The target was a response regulator receiver protein from Sphingobacterium.

Target sequence: MKKIFLADDNDGILDMLRIVLEGEGFEVIVPEYPEDILNWPGELPNLIVLDVWMSGADGRNICKQLKSTQQTKGIPILLMSANNDIEQMAKEAGADECIAKPFEISDFLEKCAMLLA

Starting minibinder sequence: MDNIKVLKTLLRIFQKLMRRNDDDDGDDETTEFEKQVKQVLKEVEKNGGDDDEVIEKVMRKLFKVLIKLLQ

Folding the sequences together gives this model.
């Protein structure tokens, strides 16, 4: 079973994304803090999904750190943002894909499946 | 994917978001959409689930609306 680490400040968005990802057969890990992925104490996820803007954390900076760390640089990262410049932000952060809010469920699931292939 | 389960979860999130003490505020587009979603759910329950395409269509529409509202 593929594991997806999911971080976003909005509990409603987390619930929505978790239910659709679990419905597709994925295990979803929602951390207490987004930066917990930087020093994860267990089995690493197969995909990391990060919102860019989070209270107390910036998904771009987390992405940069993950991609510069030997243990995590091979894990695909999907960035989410309402910002119109998400493609440029994702490229600069080293993310493997990005998705602009609001997005359709099919587009989200397709990107996740592609990154996990 | 269990589209009915997902739709019920999305509706719960939507209703929680729309629950306000604002009287007669007149967000007509959101209220009309809520009525449409509730009507579809009522018809699906009455008809015994022969409407998988309708459920999926409504689920996908509600999902995108919620992502926009919650962003």
């Amino acid at each position: 079973m593929k594991k997806i680490f999911l971080a976003d400040d909005n509990d409603g968005i987390l619930d929505m994304l978790r239910i659709v990802l679990e419905g597709e057969g994925f295990e979803v890990i929602v951390p207490e803090y987004p930066e917990d992925i930087l020093n994860w104490p267990g089995e690493l996820p197969n995909l990391i999904v990060l919102d860019v803007w989070m209270s107390g954390a910036d998904g771009r900076n987390i992405c940069k750190q993950l991609k510069s760390t030997q243990q995590t640089k091979g894990i695909p990262i999907l960035l989410m943002s309402a910002n119109n410049d998400i493609e440029q932000m994702a490229k600069e952060a080293g993310a493997d894909e990005c998705i602009a809010k609001p997005f359709e469920i099919s587009d989200f699931l397709e990107k996740c499946a592609m990154l996990l292939a | 994917m269990d589209n009915i389960k997902v739709l019920k979860t999305l509706l719960r999130i939507f209703q929680k978001l729309m629950r306000r003490n604002d009287d007669d505020d007149g967000d007509d587009e959101t209220t009309e959409f809520e009525k449409q979603v509730k009507q579809v759910l009522k018809e699906v329950e009455k008809n015994g689930g022969d409407d998988d395409e309708v459920i999926e269509k409504v689920m996908r529409k509600l999902f995108k609306v919620l992502i926009k509202l919650l962003q």

Every structure described here, and every gain or loss in affinity, is a computational estimate rather than a measurement.

## Candidate 1: D24S, R60E, V65G

Together, D24S, R60E and V65G increased predicted affinity. On binder helix 3, R60 had rested against target I105. E60 kept that contact and hydrogen-bonded to target S106 and the backbone of I105 and S106, perhaps offsetting the nearby negative charge of target E104, which lost its salt bridge to binder K64. Positions 24 and 65 made no lasting target contact, so R60E was the likeliest contributor, though it was not isolated. All three substitutions entered the parent sequence.

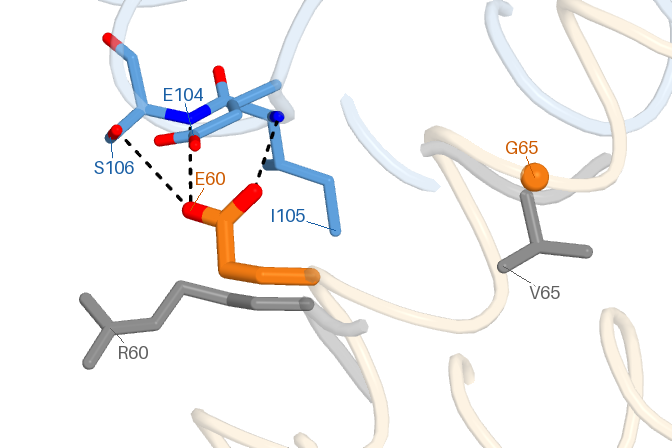
R60E and V65G with target E104, I105 and S106; old side chains are gray, new ones orange and target residues blue. Here and below, any dashes link polar atoms that lie close in one sampled model; the description keeps to bonds found in a majority of the models.

## Candidate 2: L66I, I67Q

L66I with I67Q, both on helix 3, was predicted to be severely damaging. Position 66 still touched target M16. I67 had nestled among target I13, M16, K101 and P102, whereas glutamine gave up I13 and K101 and hydrogen-bonded to the backbone of target F103. That polar contact may have been poor compensation for hydrophobic packing. The parent sequence stayed.

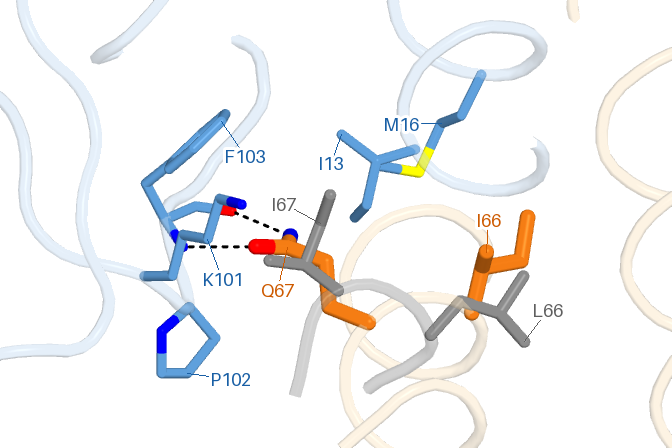
I67Q and L66I with target I13, M16 and K101 to F103.

## Candidate 3: K16R, L66I, I67Q

Predicted affinity decreased sharply with K16R, L66I and I67Q. Neither lysine nor arginine at position 16, on binder helix 1, engaged the target steadily. Q67 again traded packing for a backbone hydrogen bond, and binder K68 again left target P102. A restored salt bridge from binder K64 to target E104 did not rescue the candidate.

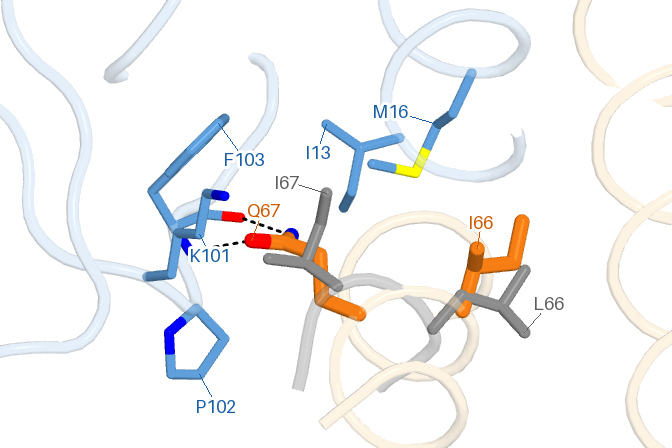
I67Q and L66I beside target I13, M16, P102 and F103.

## Candidate 4: T9K, R12E, K68E

The combination of T9K, R12E and K68E decreased predicted affinity. K9 still lay against target I19, and E68 against target P102. On helix 1, R12 had grazed target D15, and glutamate lost that contact, possibly through repulsion between the acids. Binder I67 also lost target I13 while gaining F103. No single charge change could be blamed, and none was kept.

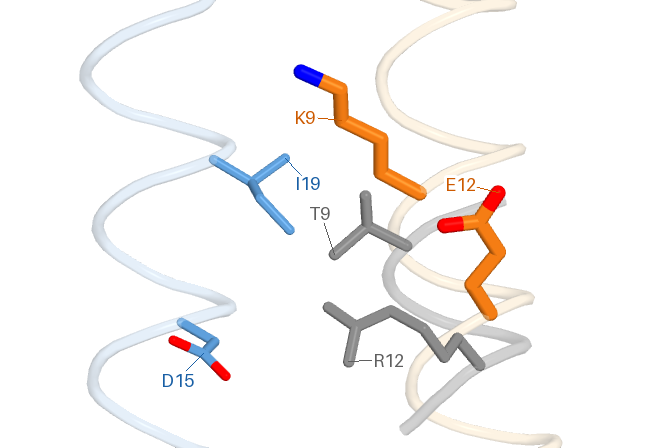
T9K and R12E with target D15 and I19.

## Candidate 5: T9I, E60T, L70D

T9I, E60T and L70D were predicted to be highly damaging as a set. The binder could not be placed reliably, so only the old contacts offered clues. Near the end of helix 3, L70 had covered target N10, G12 and I13, where a charged aspartate would probably be costly to bury. The hydrogen bonds of E60 and the contact of T9 with target I19 were also at risk.

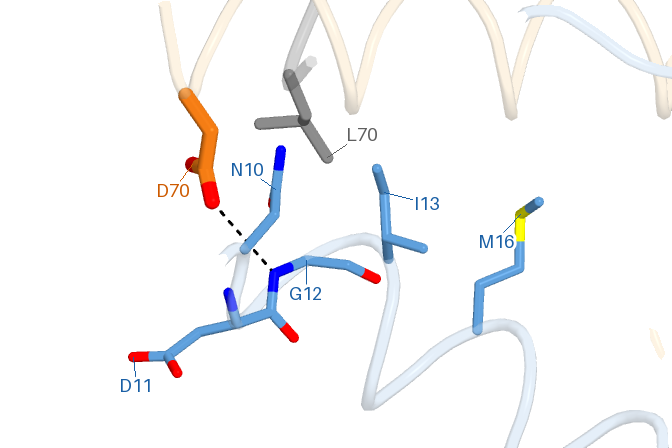
L70D with target N10 to I13 and M16.

## Candidate 6: D25E, K61L

D25E plus K61L was predicted to be advantageous. Neither loop position 25 nor helix 3 position 61 made persistent target contact, before or after. Elsewhere, binder K64 regained its packing and salt bridge with target E104, and binder I67 regained target F103. The benefit may therefore have been indirect, perhaps through how helix 3 sat. Both substitutions joined the parent sequence.

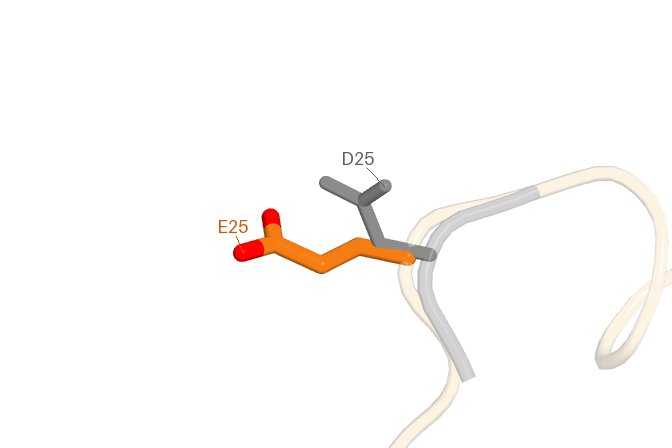
D25E, with no target residue near enough to be drawn.

## Candidate 7: E32K, I67Q

With E32K and I67Q, predicted affinity decreased relative to the new parent sequence. Position 32, on helix 2, stayed out of the interface. Q67 retained target P102 and hydrogen-bonded to the F103 backbone, but no longer packed against target I13, M16, K101 or F103. Since L66 was intact here, the result suggested that glutamine carried a cost of its own.

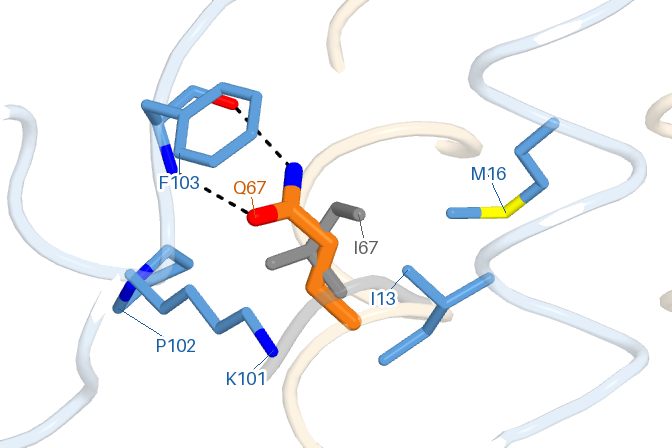
I67Q with target I13, M16 and K101 to F103.

## Candidate 8: D2N, L66I

A large decrease in predicted affinity followed D2N and L66I, and no trustworthy binding mode emerged. D2 had sat in a loop without steady target contact, while L66 had leaned on target M16. That made L66I the stronger suspect: isoleucine is similarly hydrophobic, but it branches next to the backbone and fits helices less readily.

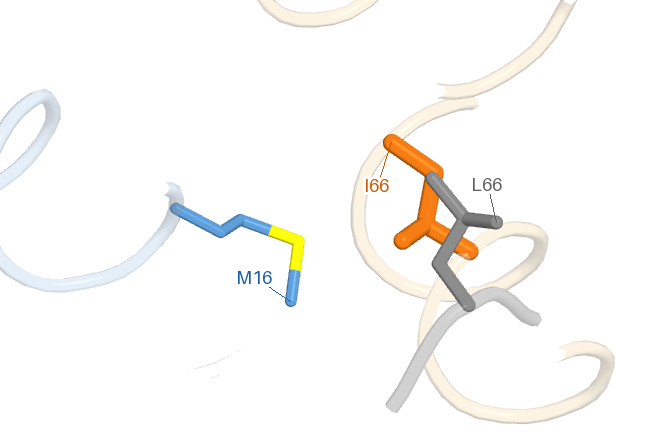
L66I beside target M16.

## Candidate 9: T9G, D50E

The pair T9G and D50E was predicted to be damaging. T9 had packed against target I19, which glycine hardly reached, and binder K5 lost I19 too. Loop position 50 remained outside the interface. Removing a side chain, and perhaps loosening helix 1 with a flexible glycine, was the simplest explanation.

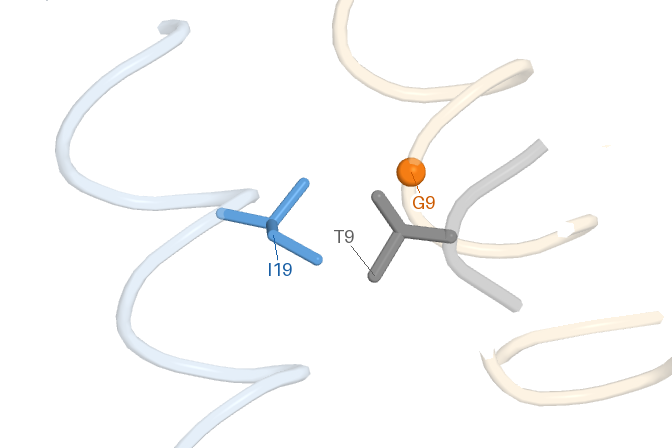
T9G beside target I19.

## Candidate 10: K64R, L66I

K64R and L66I greatly decreased predicted affinity, leaving the binder's position uncertain. K64 had lain along target P102, F103 and E104, forming a salt bridge with the last. Arginine preserved the charge, although its broader tip may have fitted poorly. The recurrence of L66I again hinted that shape mattered beside target M16.

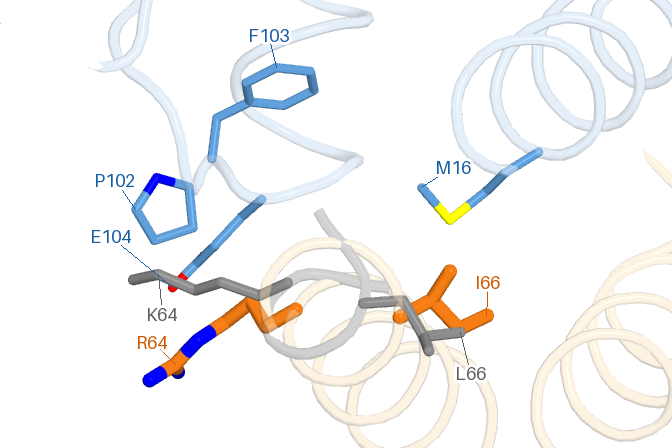
K64R and L66I with target M16 and P102 to E104.

## Candidate 11: E60N, I67K, L70F

Combining E60N, I67K and L70F on helix 3 was predicted to be very damaging. No dependable complex was obtained. Lysine would have brought a charge into the largely nonpolar site around target I13, M16 and F103. Phenylalanine may have crowded target G12 and I13, and the shorter asparagine may have missed the target backbone that E60 reached.

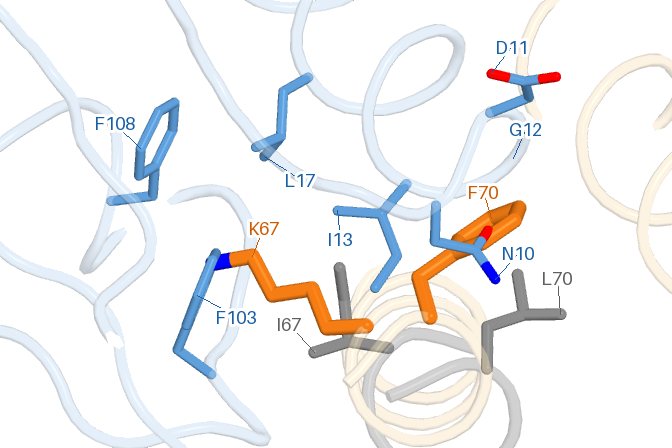
I67K and L70F laid onto the parent sequence's pose, with target N10 to I13, L17, F103 and F108.

## Candidate 12: I13F, I67W

Predicted affinity decreased with the binder substitutions I13F and I67W. On helix 1, F13 kept target G12 and M16 and added D15 and I19. W67 kept the partners of isoleucine and added a hydrogen bond to the target F103 backbone. These gains did not explain the result, though the larger rings may have displaced helix 1, since binder V6 lost target I19 and binder L10 lost target M16.

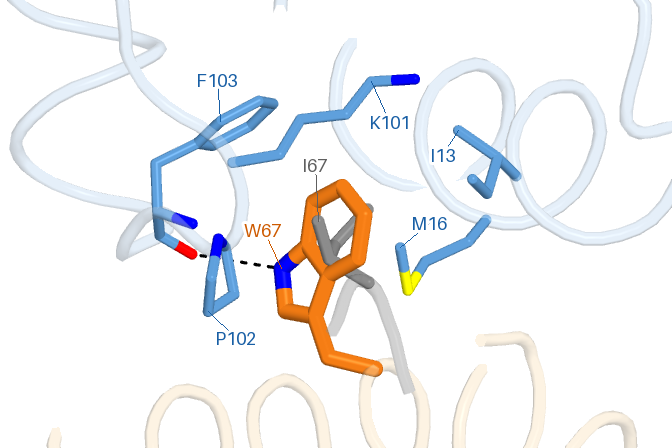
I67W with target I13, M16 and K101 to F103.

## Candidate 13: L66I, I67Q, L70A

L66I, I67Q and L70A together were predicted to be damaging. I66 stayed on target M16, while Q67 exchanged packing on target K101 and F103 for a hydrogen bond to the F103 backbone. A70 lost target G12 but kept I13 and the backbone hydrogen bond to N10. New salt bridges from binder K16 and R20 to target D11 may have made this loss milder than the others involving L66I.

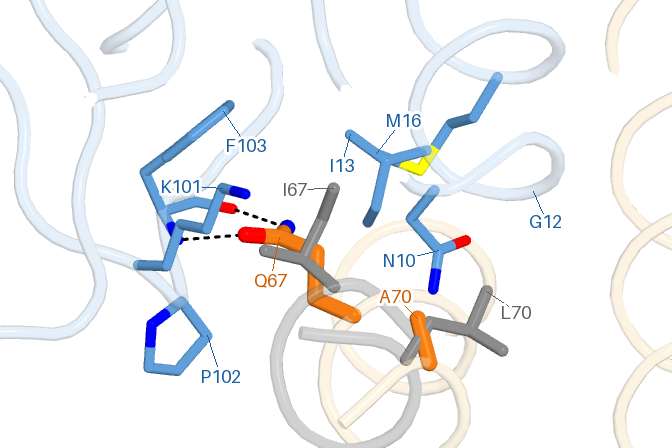
I67Q and L70A with target N10, G12, I13, M16 and K101 to F103.

## Candidate 14: F63D, L70R

F63D with L70R produced a steep decrease in predicted affinity, and the binder found no reliable placement. F63 had been central to the interface, reaching from helix 3 to target M16, L17, V20, F103, E104 and I105. A small, charged aspartate was presumably ill suited to this mostly hydrophobic pocket, and L70R put another charge where leucine had packed.

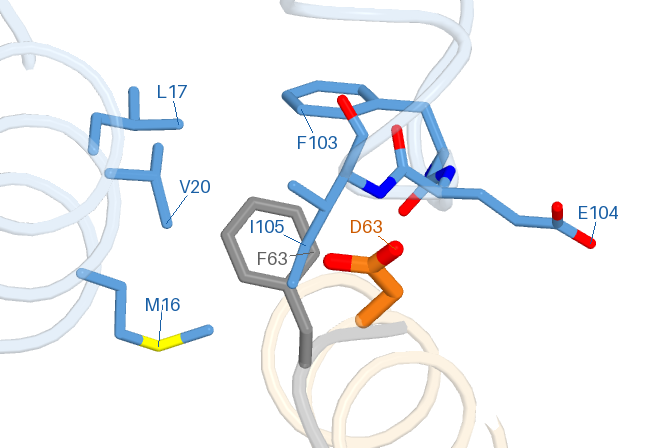
F63D laid onto the parent sequence's pose, with target M16, L17, V20 and F103 to I105.

## Candidate 15: T9K, I13L, K16R

The helix 1 substitutions T9K, I13L and K16R were predicted to be strongly damaging. K9 kept target I19, L13 kept target M16 while swapping G12 for D15, and R16 formed a salt bridge with target D15. However, binder K5 and V6 lost target I19 as L10 gained it, and binder K64 lost target P102. This rearranged packing may have outweighed the new charge pair.

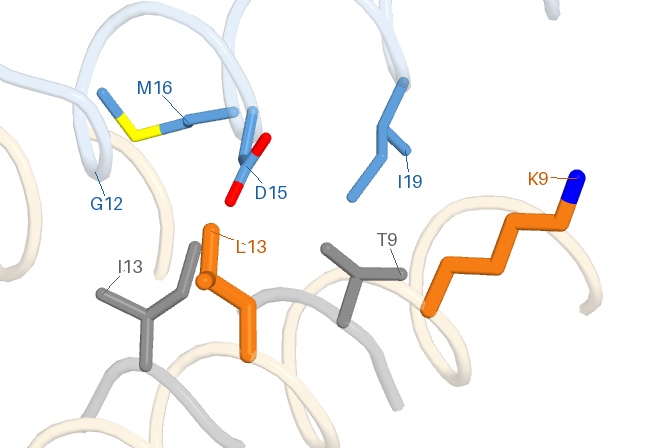
I13L and T9K with target G12, D15, M16 and I19.

## Candidate 16: I13L, T31K, F63V

Predicted affinity decreased greatly with I13L, T31K and F63V, and the modelled complex was too uncertain to interpret. T31, on helix 2, had had no stable target partner. Valine kept position 63 hydrophobic but was probably too small to span the pocket between target M16 and I105. I13L, also present in the preceding candidate, could have contributed.

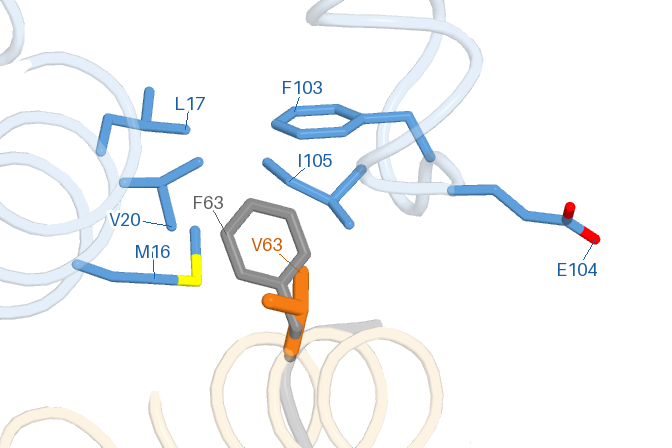
F63V with target M16, L17, V20 and F103 to I105.

## Candidate 17: V6I, L70T

V6I alongside L70T was predicted to be severely damaging, with no convincing bound arrangement. V6, on helix 1, had touched target I19, where extra bulk may have been awkward. Threonine, being shorter, more polar and less helix-friendly than leucine, probably covered target G12 and I13 poorly. The two effects could not be separated.

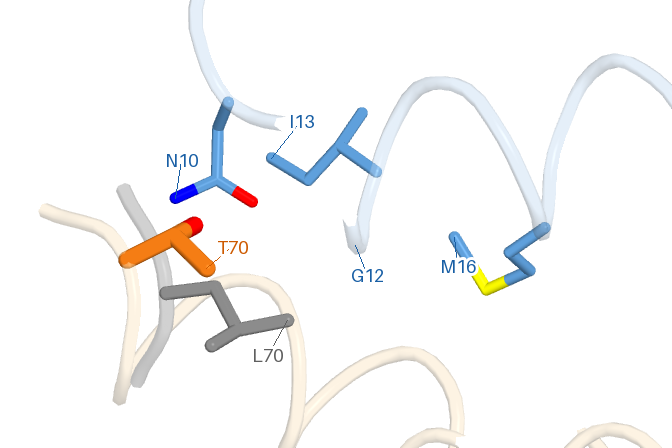
L70T with target N10, G12, I13 and M16.

## Candidate 18: K5L, L70W, Q71E

K5L, L70W and Q71E sharply decreased predicted affinity, and the new contacts could not be assigned with confidence. Tryptophan may have been too large for the site of L70 against target G12 and I13. Binder K5 had touched target I19 and the terminal Q71 had touched target K101, so either of those substitutions could also have mattered.

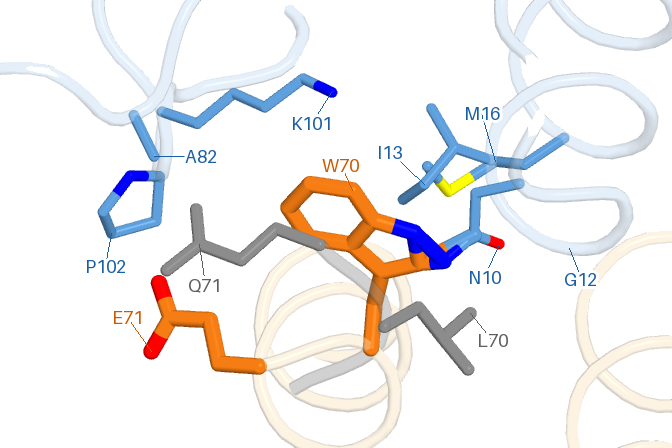
L70W and Q71E with target N10, G12, I13, M16, A82, K101 and P102.

## Candidate 19: L66R, I67W, Q71I

The set L66R, I67W and Q71I was predicted to be highly damaging, and its binding geometry remained unresolved. Arginine introduced a charge where leucine had met target M16, tryptophan enlarged the neighboring position, and isoleucine replaced the glutamine beside target K101. Because I67W had allowed a defined complex in candidate 12, it was probably not the sole cause.

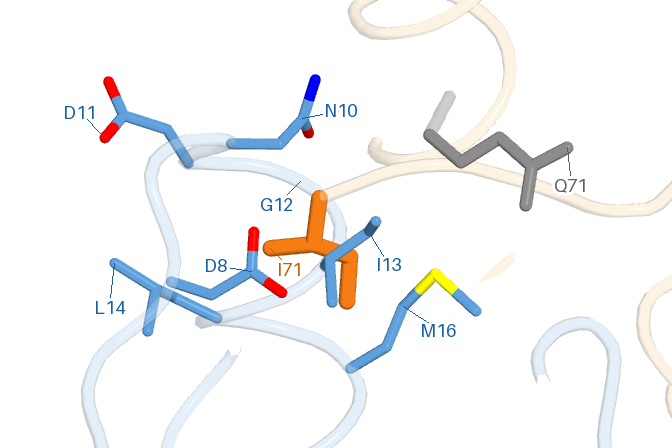
Q71I laid onto the parent sequence's pose, with target D8, N10 to L14 and M16.

## The resulting design

The best design was candidate 6, carrying D24S, D25E, R60E, K61L and V65G. Its predicted affinity was far above that of the starting sequence, and its interface was modelled with confidence.

Final sequence: MDNIKVLKTLLRIFQKLMRRNDDSEGDDETTEFEKQVKQVLKEVEKNGGDDDEVIEKVMELLFKGLIKLLQ

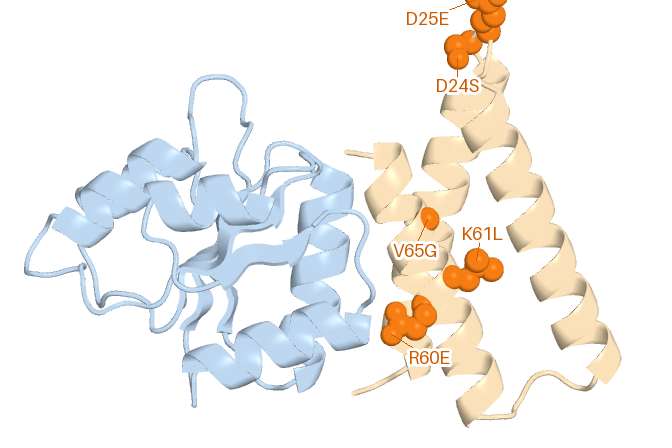
The whole final complex, with the target pale blue, the binder pale orange and side chains that differ from the start as orange spheres.

For this target, the predictions favored a closely fitted hydrophobic face on binder helix 3. It comprised an aromatic F63 between target M16, L17, V20, F103 and I105; leucine at 66 against target M16; isoleucine at 67 across target I13, M16 and the K101 to F103 loop; and leucine at 70 over target G12 and I13, with a backbone hydrogen bond to N10.

Polar contacts were favored beside that face, with binder E60 hydrogen-bonding to the backbone of target I105 and S106, and binder K64 pairing with target E104. Helix 1 fared best with its original side chains: K5, V6 and T9 around target I19, and L10 and I13 against target M16.

Although substitutions always came in groups, the predictions argued against charged or polar residues at binder positions 63, 66, 67 and 70, a smaller residue at 63, isoleucine at 66, large rings at 67 or 70, and glycine or lysine at 9. They favored keeping the existing hydrophobic fit over gaining a hydrogen bond or salt bridge at its expense.